# Side-chain swaps in a minibinder against a fungal exonuclease domain

The target is a 3'-5' exonuclease domain-containing protein from the leotiomyceta fungi, possibly just one domain of it. Its site is an arginine-rich surface of loops and helices, met by a 68-residue minibinder.

Target sequence: MTDPSPKIVDRTAAIGELVELLKDVPNNPPSIYVDLEGVNLCRHGSISIMQIFSLPQNEVYLIDVHTLGQEAFLHPSTSGHTLKGILEDERIHKAFFDVRNDSDALYAHFGVHLAGIQDLQLFELATRSGSRRFINGLSRCIQHDAGLTLFEARMWKDIKEDGRQLFAPERGGSYEVFNSRPLSETIIKYCAQDVRILPKLWAVYNGRLGWRGREKIEVATRDRINVCFQAGYTGVGRHMAQSPSGLA

Starting binder: MTIEDLMNGKFKDGEKGIFVYLMKSLKVSLSEFSSVDDFIEYLEHQVENSEGVLKEYAKKALAFLKSQ

Here is the predicted structure of the unmutated complex.
Amino acid sequence: MTDPSPKIVDRTAAIGELVELLKDVPNNPPSIYVDLEGVNLCRHGSISIMQIFSLPQNEVYLIDVHTLGQEAFLHPSTSGHTLKGILEDERIHKAFFDVRNDSDALYAHFGVHLAGIQDLQLFELATRSGSRRFINGLSRCIQHDAGLTLFEARMWKDIKEDGRQLFAPERGGSYEVFNSRPLSETIIKYCAQDVRILPKLWAVYNGRLGWRGREKIEVATRDRINVCFQAGYTGVGRHMAQSPSGLA
Amino acid sequence: MTIEDLMNGKFKDGEKGIFVYLMKSLKVSLSEFSSVDDFIEYLEHQVENSEGVLKEYAKKALAFLKSQ
């Protein structure tokens, strides 16, 4: 049991309903936890799914960016708010894990200037006791820091592996499965599980941060978002593993 | 051994296959590394951050590089 099934958001009415839930939410802890899936997720590819976990509702929303296109971000709610507006509002905090390619893709394809971002990869980096030369990936942070029970970790790993069988090229899969509709149960579970875990990571890392760490994270996060304005950005390569110099 | 030696394929075919797999899977080029030591540190990090076949191949690459 017992995580509620994710809600698929594939119609503009559902976008409007979601935006009304997210437009005025608490920031401490952050209410909004975000991830993306797509084919070559950066300016050179496409966004297929945006996952949002909303802590107040305890719900995962899988936003069908592939089907909705621009309407996902620009459709106004009854109060006139948009998903783009929420993502750009510095006063509404959103947590991501490694925002670089997400920001690059959102800006390049939909003109979204992310603001109010808390990058949990940088939270982990700033609070880590060991070497800070390289950033850690989400899977490692979940396995080491999220406090999953043995059963939870097994289920998480099984769901993760089931998804990889479908999309990973080395397994004979294709990232194009994220564009297939209707979404399979395997892909739905894969997309939804990590954003549910992000609040646990936030709590662990936030509890270890001092004011200097917060200042450094704020600078590094702004730098990560601003890279999307550079013509030469690439979302692959050794540099992606490198820690920001201010946090190394 | 140098990064240039690796780029020129100065190793057995089986080891070549490991490096080809790693470069493709990790989406990096050998030319991005300043030295074999830099590459070793990167691969040690990848072992800690990867699973399955990728982790296995990273370990094999490390064993080869450290034996040189």

The binder's third helix lies along target residues Arg133 to Arg140, while a binder loop meets target Val236 to Arg238. All structures here are predicted, and the binding outcomes are computed from them rather than measured. Each mutant is built on and compared with the template, the best design so far, which stays unless replaced.

## 1. E32H and N49L

Are these swaps harmful or helpful to the complex?

Result: Very harmful, by prediction. Binder Glu32 hydrogen-bonds to the backbone of target Arg238, and binder Asn49 to target Asn136 and Gly137. Leucine cannot make such side-chain bonds, and histidine removes a negative charge. The mutant has no reliable placement, and either swap could be responsible.

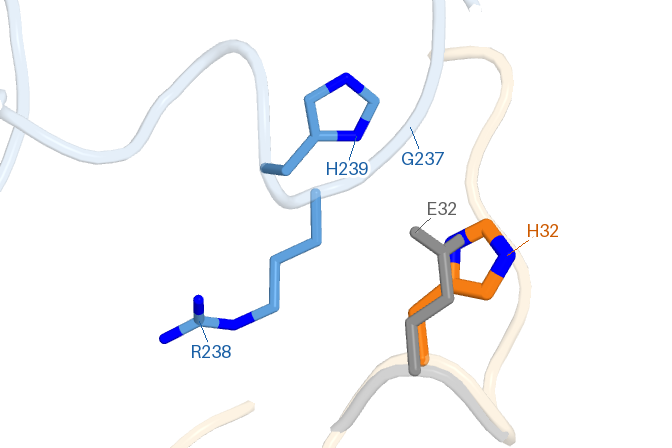
E32H laid onto the template's pose near target Gly237, Arg238 and His239, with the old side chain gray, the new one orange and target residues blue. Only one of the repeated predictions is pictured each time, with dashes for its possible hydrogen bonds; the description keeps to bonds found in a majority of the models.

## 2. K66R

Would K66R strengthen the binder's grip?

Result: No, predicted binding stays about level. Neither side chain at this position in the binder's fourth helix makes lasting contact with the target.

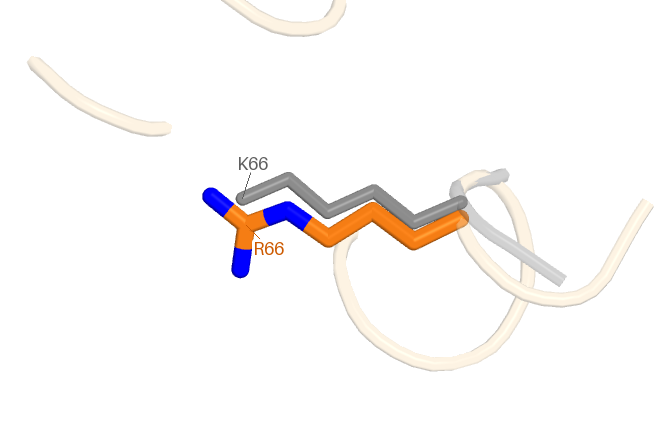
K66R, with no target residue near enough to draw.

## 3. Y42F and Q46E

Are these third-helix swaps worth making?

Result: Probably not; binding is predicted to fall. Binder Tyr42 rests against target Phe134, Arg238 and Ala241, and phenylalanine loses the Arg238 contact. Binder Gln46 grazes Ala241, while glutamate makes no consistent contact. The two effects cannot be separated.

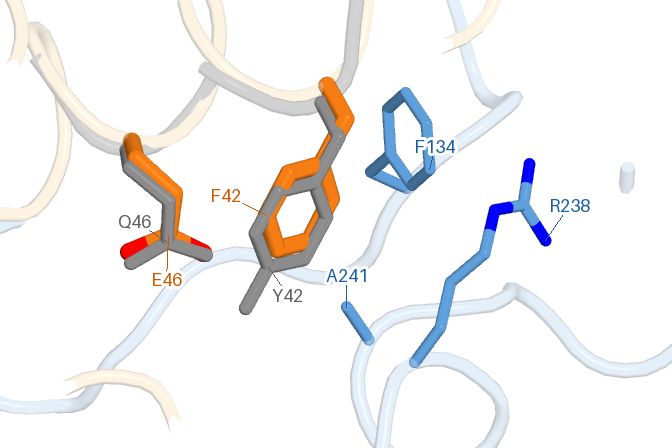
Y42F and Q46E with target Phe134, Arg238 and Ala241.

## 4. K27R and D38T

Does this pair compromise binding?

Result: Yes, predicted binding drops. Binder Arg27 keeps lysine's contacts with target Val236 and Gly237, but Thr38 loses aspartate's salt bridges to target Arg133 and Arg238. Nearby packing also loosens, although binder Glu48 gains a hydrogen bond to target Arg140. The missing charge is the likelier cause.

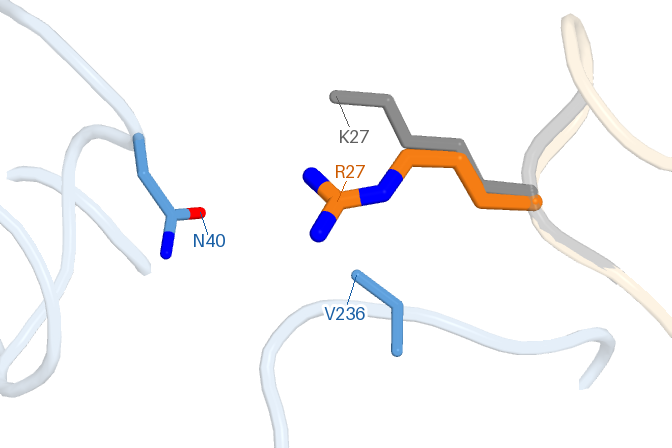
K27R with target Asn40 and Val236.

## 5. F33M and E41R

Is this mutant a poorer binder than the template?

Result: Yes, far poorer in the prediction. Binder Phe33 leans on target Arg238, and binder Glu41 forms a salt bridge with target Arg133. The mutant cannot be placed with confidence. Arginine facing arginine plausibly repels, though losing the aromatic ring may also matter.

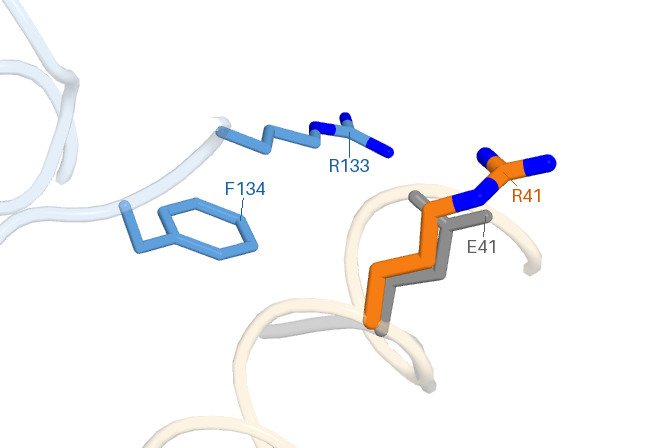
E41R laid onto the template's pose near target Arg133 and Phe134.

## 6. D38E and E41K

Which direction does binding move with these swaps?

Result: Sharply downward, as modelled, and no dependable pose emerges. Both original binder acids pair with target Arg133. D38E keeps its charge but adds length, while E41K reverses its charge. Repulsion is again a reasonable suspect, though neither swap is tested alone.

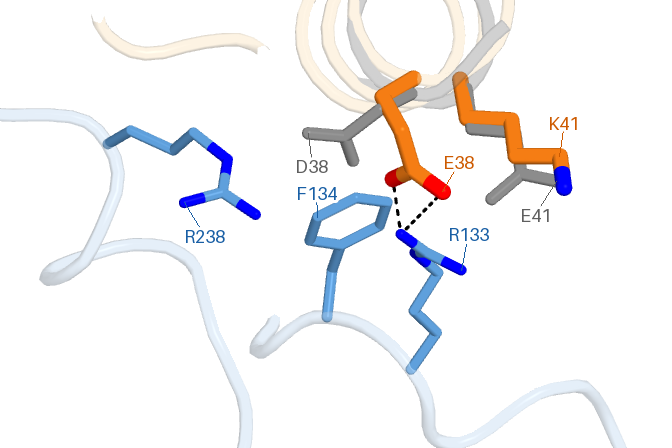
E41K and D38E with target Arg133, Phe134 and Arg238.

## 7. S25A and E51D

Are these swaps harmful or helpful?

Result: Helpful, by prediction, and this mutant becomes the template. In the binder's second helix, Ala25 sits against target Glu170, where serine had no stable contact. Binder Glu51 hydrogen-bonds to target Gln143 but lies near the like-charged Glu161; the shorter Asp51 instead forms a salt bridge with target Arg164. Either change could supply the gain.

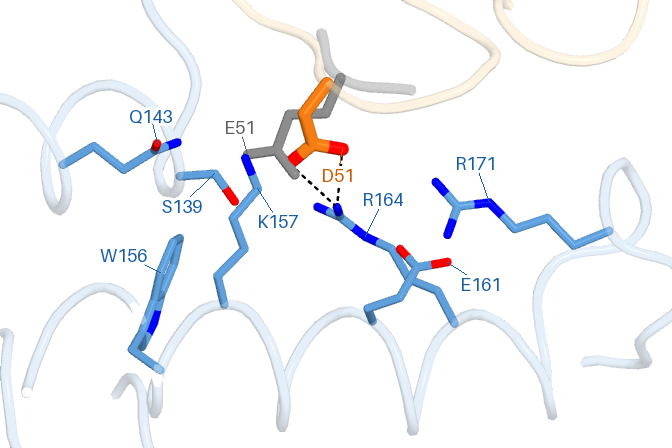
E51D with target residues including Gln143, Lys157, Glu161 and Arg164.

## 8. N49Q

Would N49Q strengthen the grip?

Result: Yes, predicted binding improves, and Gln49 joins the template. Like asparagine, it hydrogen-bonds to target Asn136 and the Gly137 backbone, and rests against Asn136 and Arg140. The unchanged contacts do not explain the gain, though the longer amide may reach its partners more comfortably.

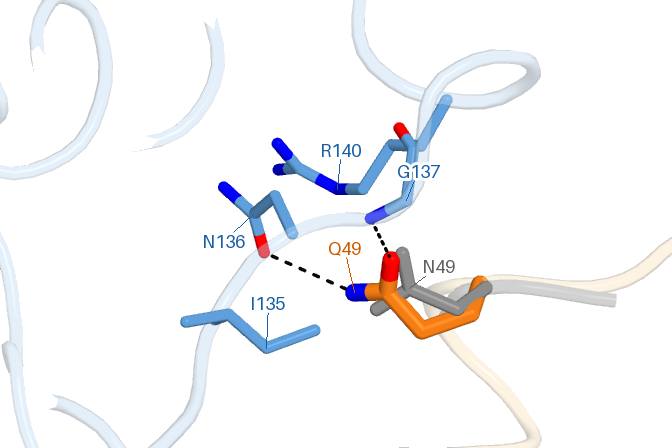
N49Q with target Ile135, Asn136, Gly137 and Arg140.

## 9. H45L

Is H45L worth making?

Result: Probably not; binding is predicted to fall steeply. Binder His45, in the third helix, lies against target Phe134 and hydrogen-bonds to the Ile135 backbone. With leucine, no trustworthy pose is found, suggesting that hydrophobic bulk cannot replace a polar ring here.

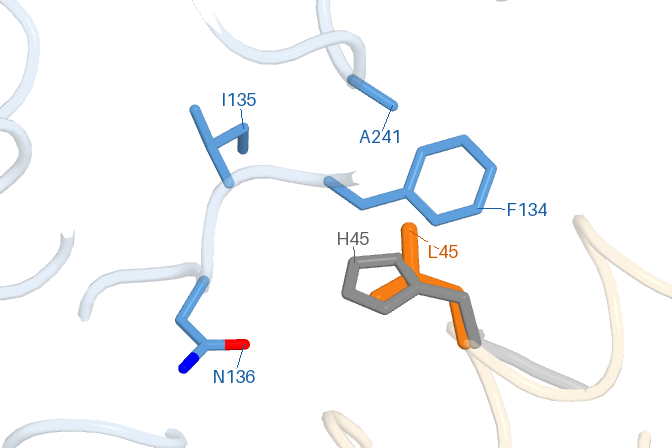
H45L with target Phe134, Ile135, Asn136 and Ala241.

## 10. E32Y

Does E32Y compromise binding?

Result: Yes, severely, according to the prediction. Binder Glu32 fits against target Gly237 and Arg238 and bonds to the latter's backbone. Tyrosine leaves the binder's position uncertain. Its bulk or its lack of charge could be the problem.

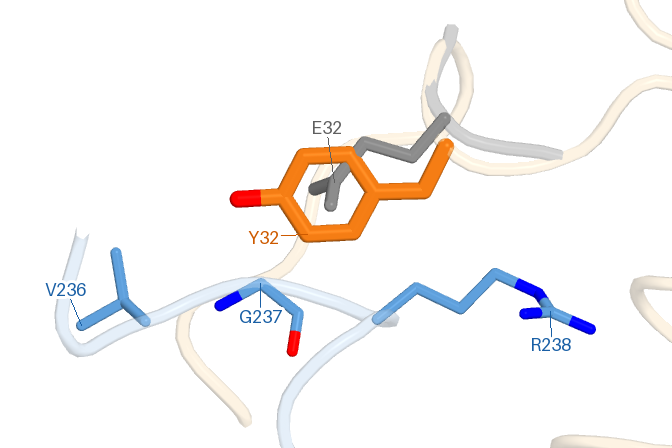
E32Y laid onto the template's pose near target Val236, Gly237 and Arg238.

## 11. V28A and E41Q

Is this mutant a poorer binder than the template?

Result: Yes, it is predicted to be poorer. Binder Ala28 still touches target Gly237, as valine does. Binder Gln41 trades the salt bridge with target Arg133 for a hydrogen bond and loses contact with Phe134. A preference for negative charge would fit all the position 41 mutants, though each carries a second swap.

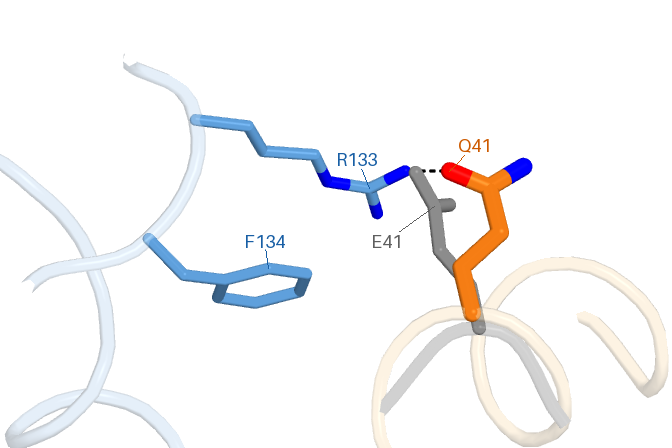
E41Q with target Arg133 and Phe134.

## 12. K27R

Which direction does binding move with K27R alone?

Result: Nowhere; predicted binding is essentially flat. Arginine loses binder Lys27's hydrogen bond to target Tyr175 but keeps the Val236 contact and the backbone-to-backbone bond with Gly237. This tolerance points toward D38T as the costly swap in mutant 4.

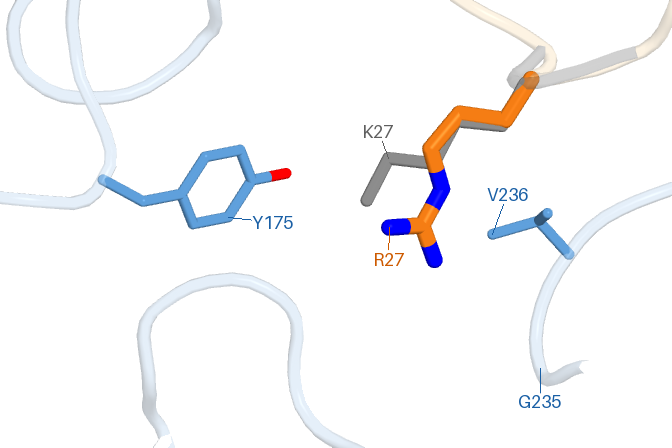
K27R with target Tyr175, Gly235 and Val236.

## 13. E32Q

Is E32Q harmful or helpful?

Result: Very harmful, by prediction. Binder Gln32 keeps the hydrogen bond to the target Arg238 backbone but no longer nestles against Gly237 and Arg238. Glutamine is nearly glutamate's size, so the lost charge probably matters, as it may for histidine and tyrosine.

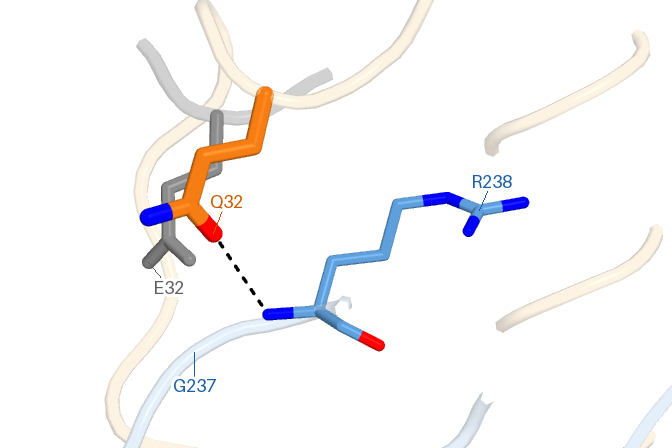
E32Q with target Gly237 and Arg238.

## 14. K24R

Would K24R strengthen the grip?

Result: No, computed binding stays roughly where it is. From the binder's second helix, either long, positive side chain lies against target Pro169 and Glu170.

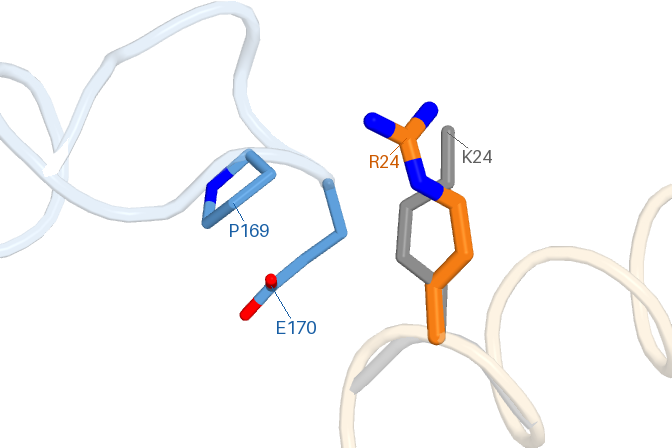
K24R with target Pro169 and Glu170.

## 15. Y42H

Is Y42H worth making?

Result: Not for binding; little change is expected. Binder Tyr42 rests on target Arg238 and Ala241, whereas histidine only brushes these and Phe134. Other contacts also slip, including binder Asp38's salt bridge with target Arg133. The contacts do not explain why this costs so little, and they caution against blaming lost Arg238 packing for mutant 3.

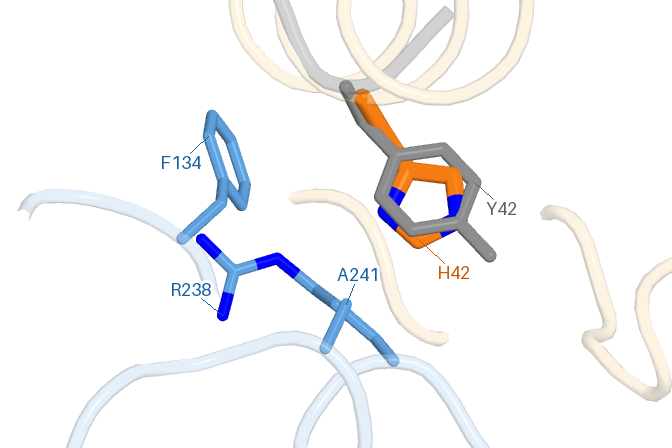
Y42H with target Phe134, Arg238 and Ala241.

## 16. E32D and E48D

Does this pair compromise binding?

Result: No, it is a predicted improvement and becomes the template. Binder Asp32 keeps its charge and its contacts with target Arg238, while giving up Gly237. In the third helix, Glu48 only skims target Arg140, but Asp48 settles against it in a salt bridge. Binder Lys24 loses touch with target Pro169. The new bridge may explain the gain, but neither swap is isolated.

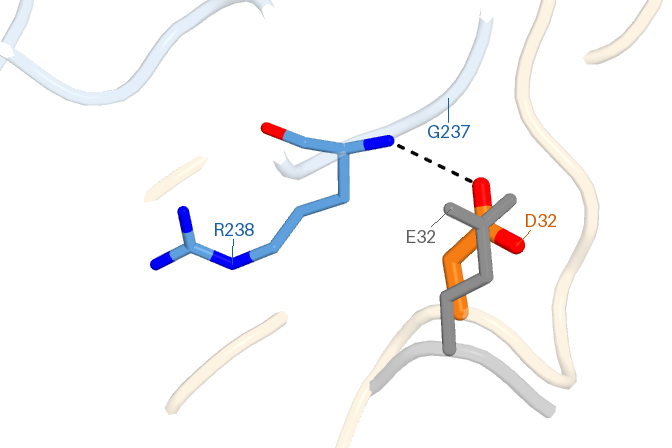
E32D with target Gly237 and Arg238.

## The resulting design

Mutant 16 is the best overall, carrying S25A, E32D, E48D, N49Q and E51D. It is predicted to bind far better than the starting design, with a confidently modelled interface.

Final binder: MTIEDLMNGKFKDGEKGIFVYLMKALKVSLSDFSSVDDFIEYLEHQVDQSDGVLKEYAKKALAFLKSQ

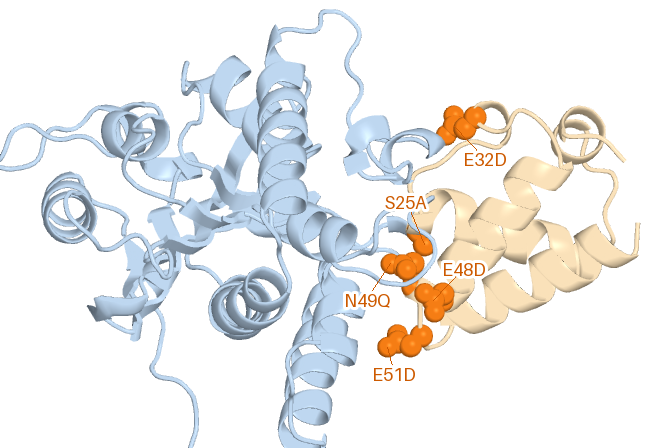
The final complex, with the target pale blue, the binder pale orange and side chains that differ from the start as orange spheres.

## What this target wants

The predictions favor acidic binder residues facing the target's arginines: Asp32 by Arg238, Asp38 between Arg133 and Arg238, Glu41 by Arg133, and Asp48 by Arg140. Between these, they favor polar side chains that bond to the target's Ile135 to Gly137 loop, namely histidine at binder position 45 and an amide, preferably glutamine, at 49.

Binder Ala25 and Asp51 are favored as a pair, with Ala25 against target Glu170 and Asp51 finally pairing with target Lys157, though still near Glu161. Binder Val28 and Phe33 provide packing but are never changed alone. Binder positions 24 and 27 accept lysine or arginine, and 42 accepts tyrosine or histidine.

The clearest things to avoid, by prediction, are an uncharged residue at binder position 32 and leucine at 45. The paired swaps also argue against removing the charge at 38 or 41, and especially against reversing it at 41.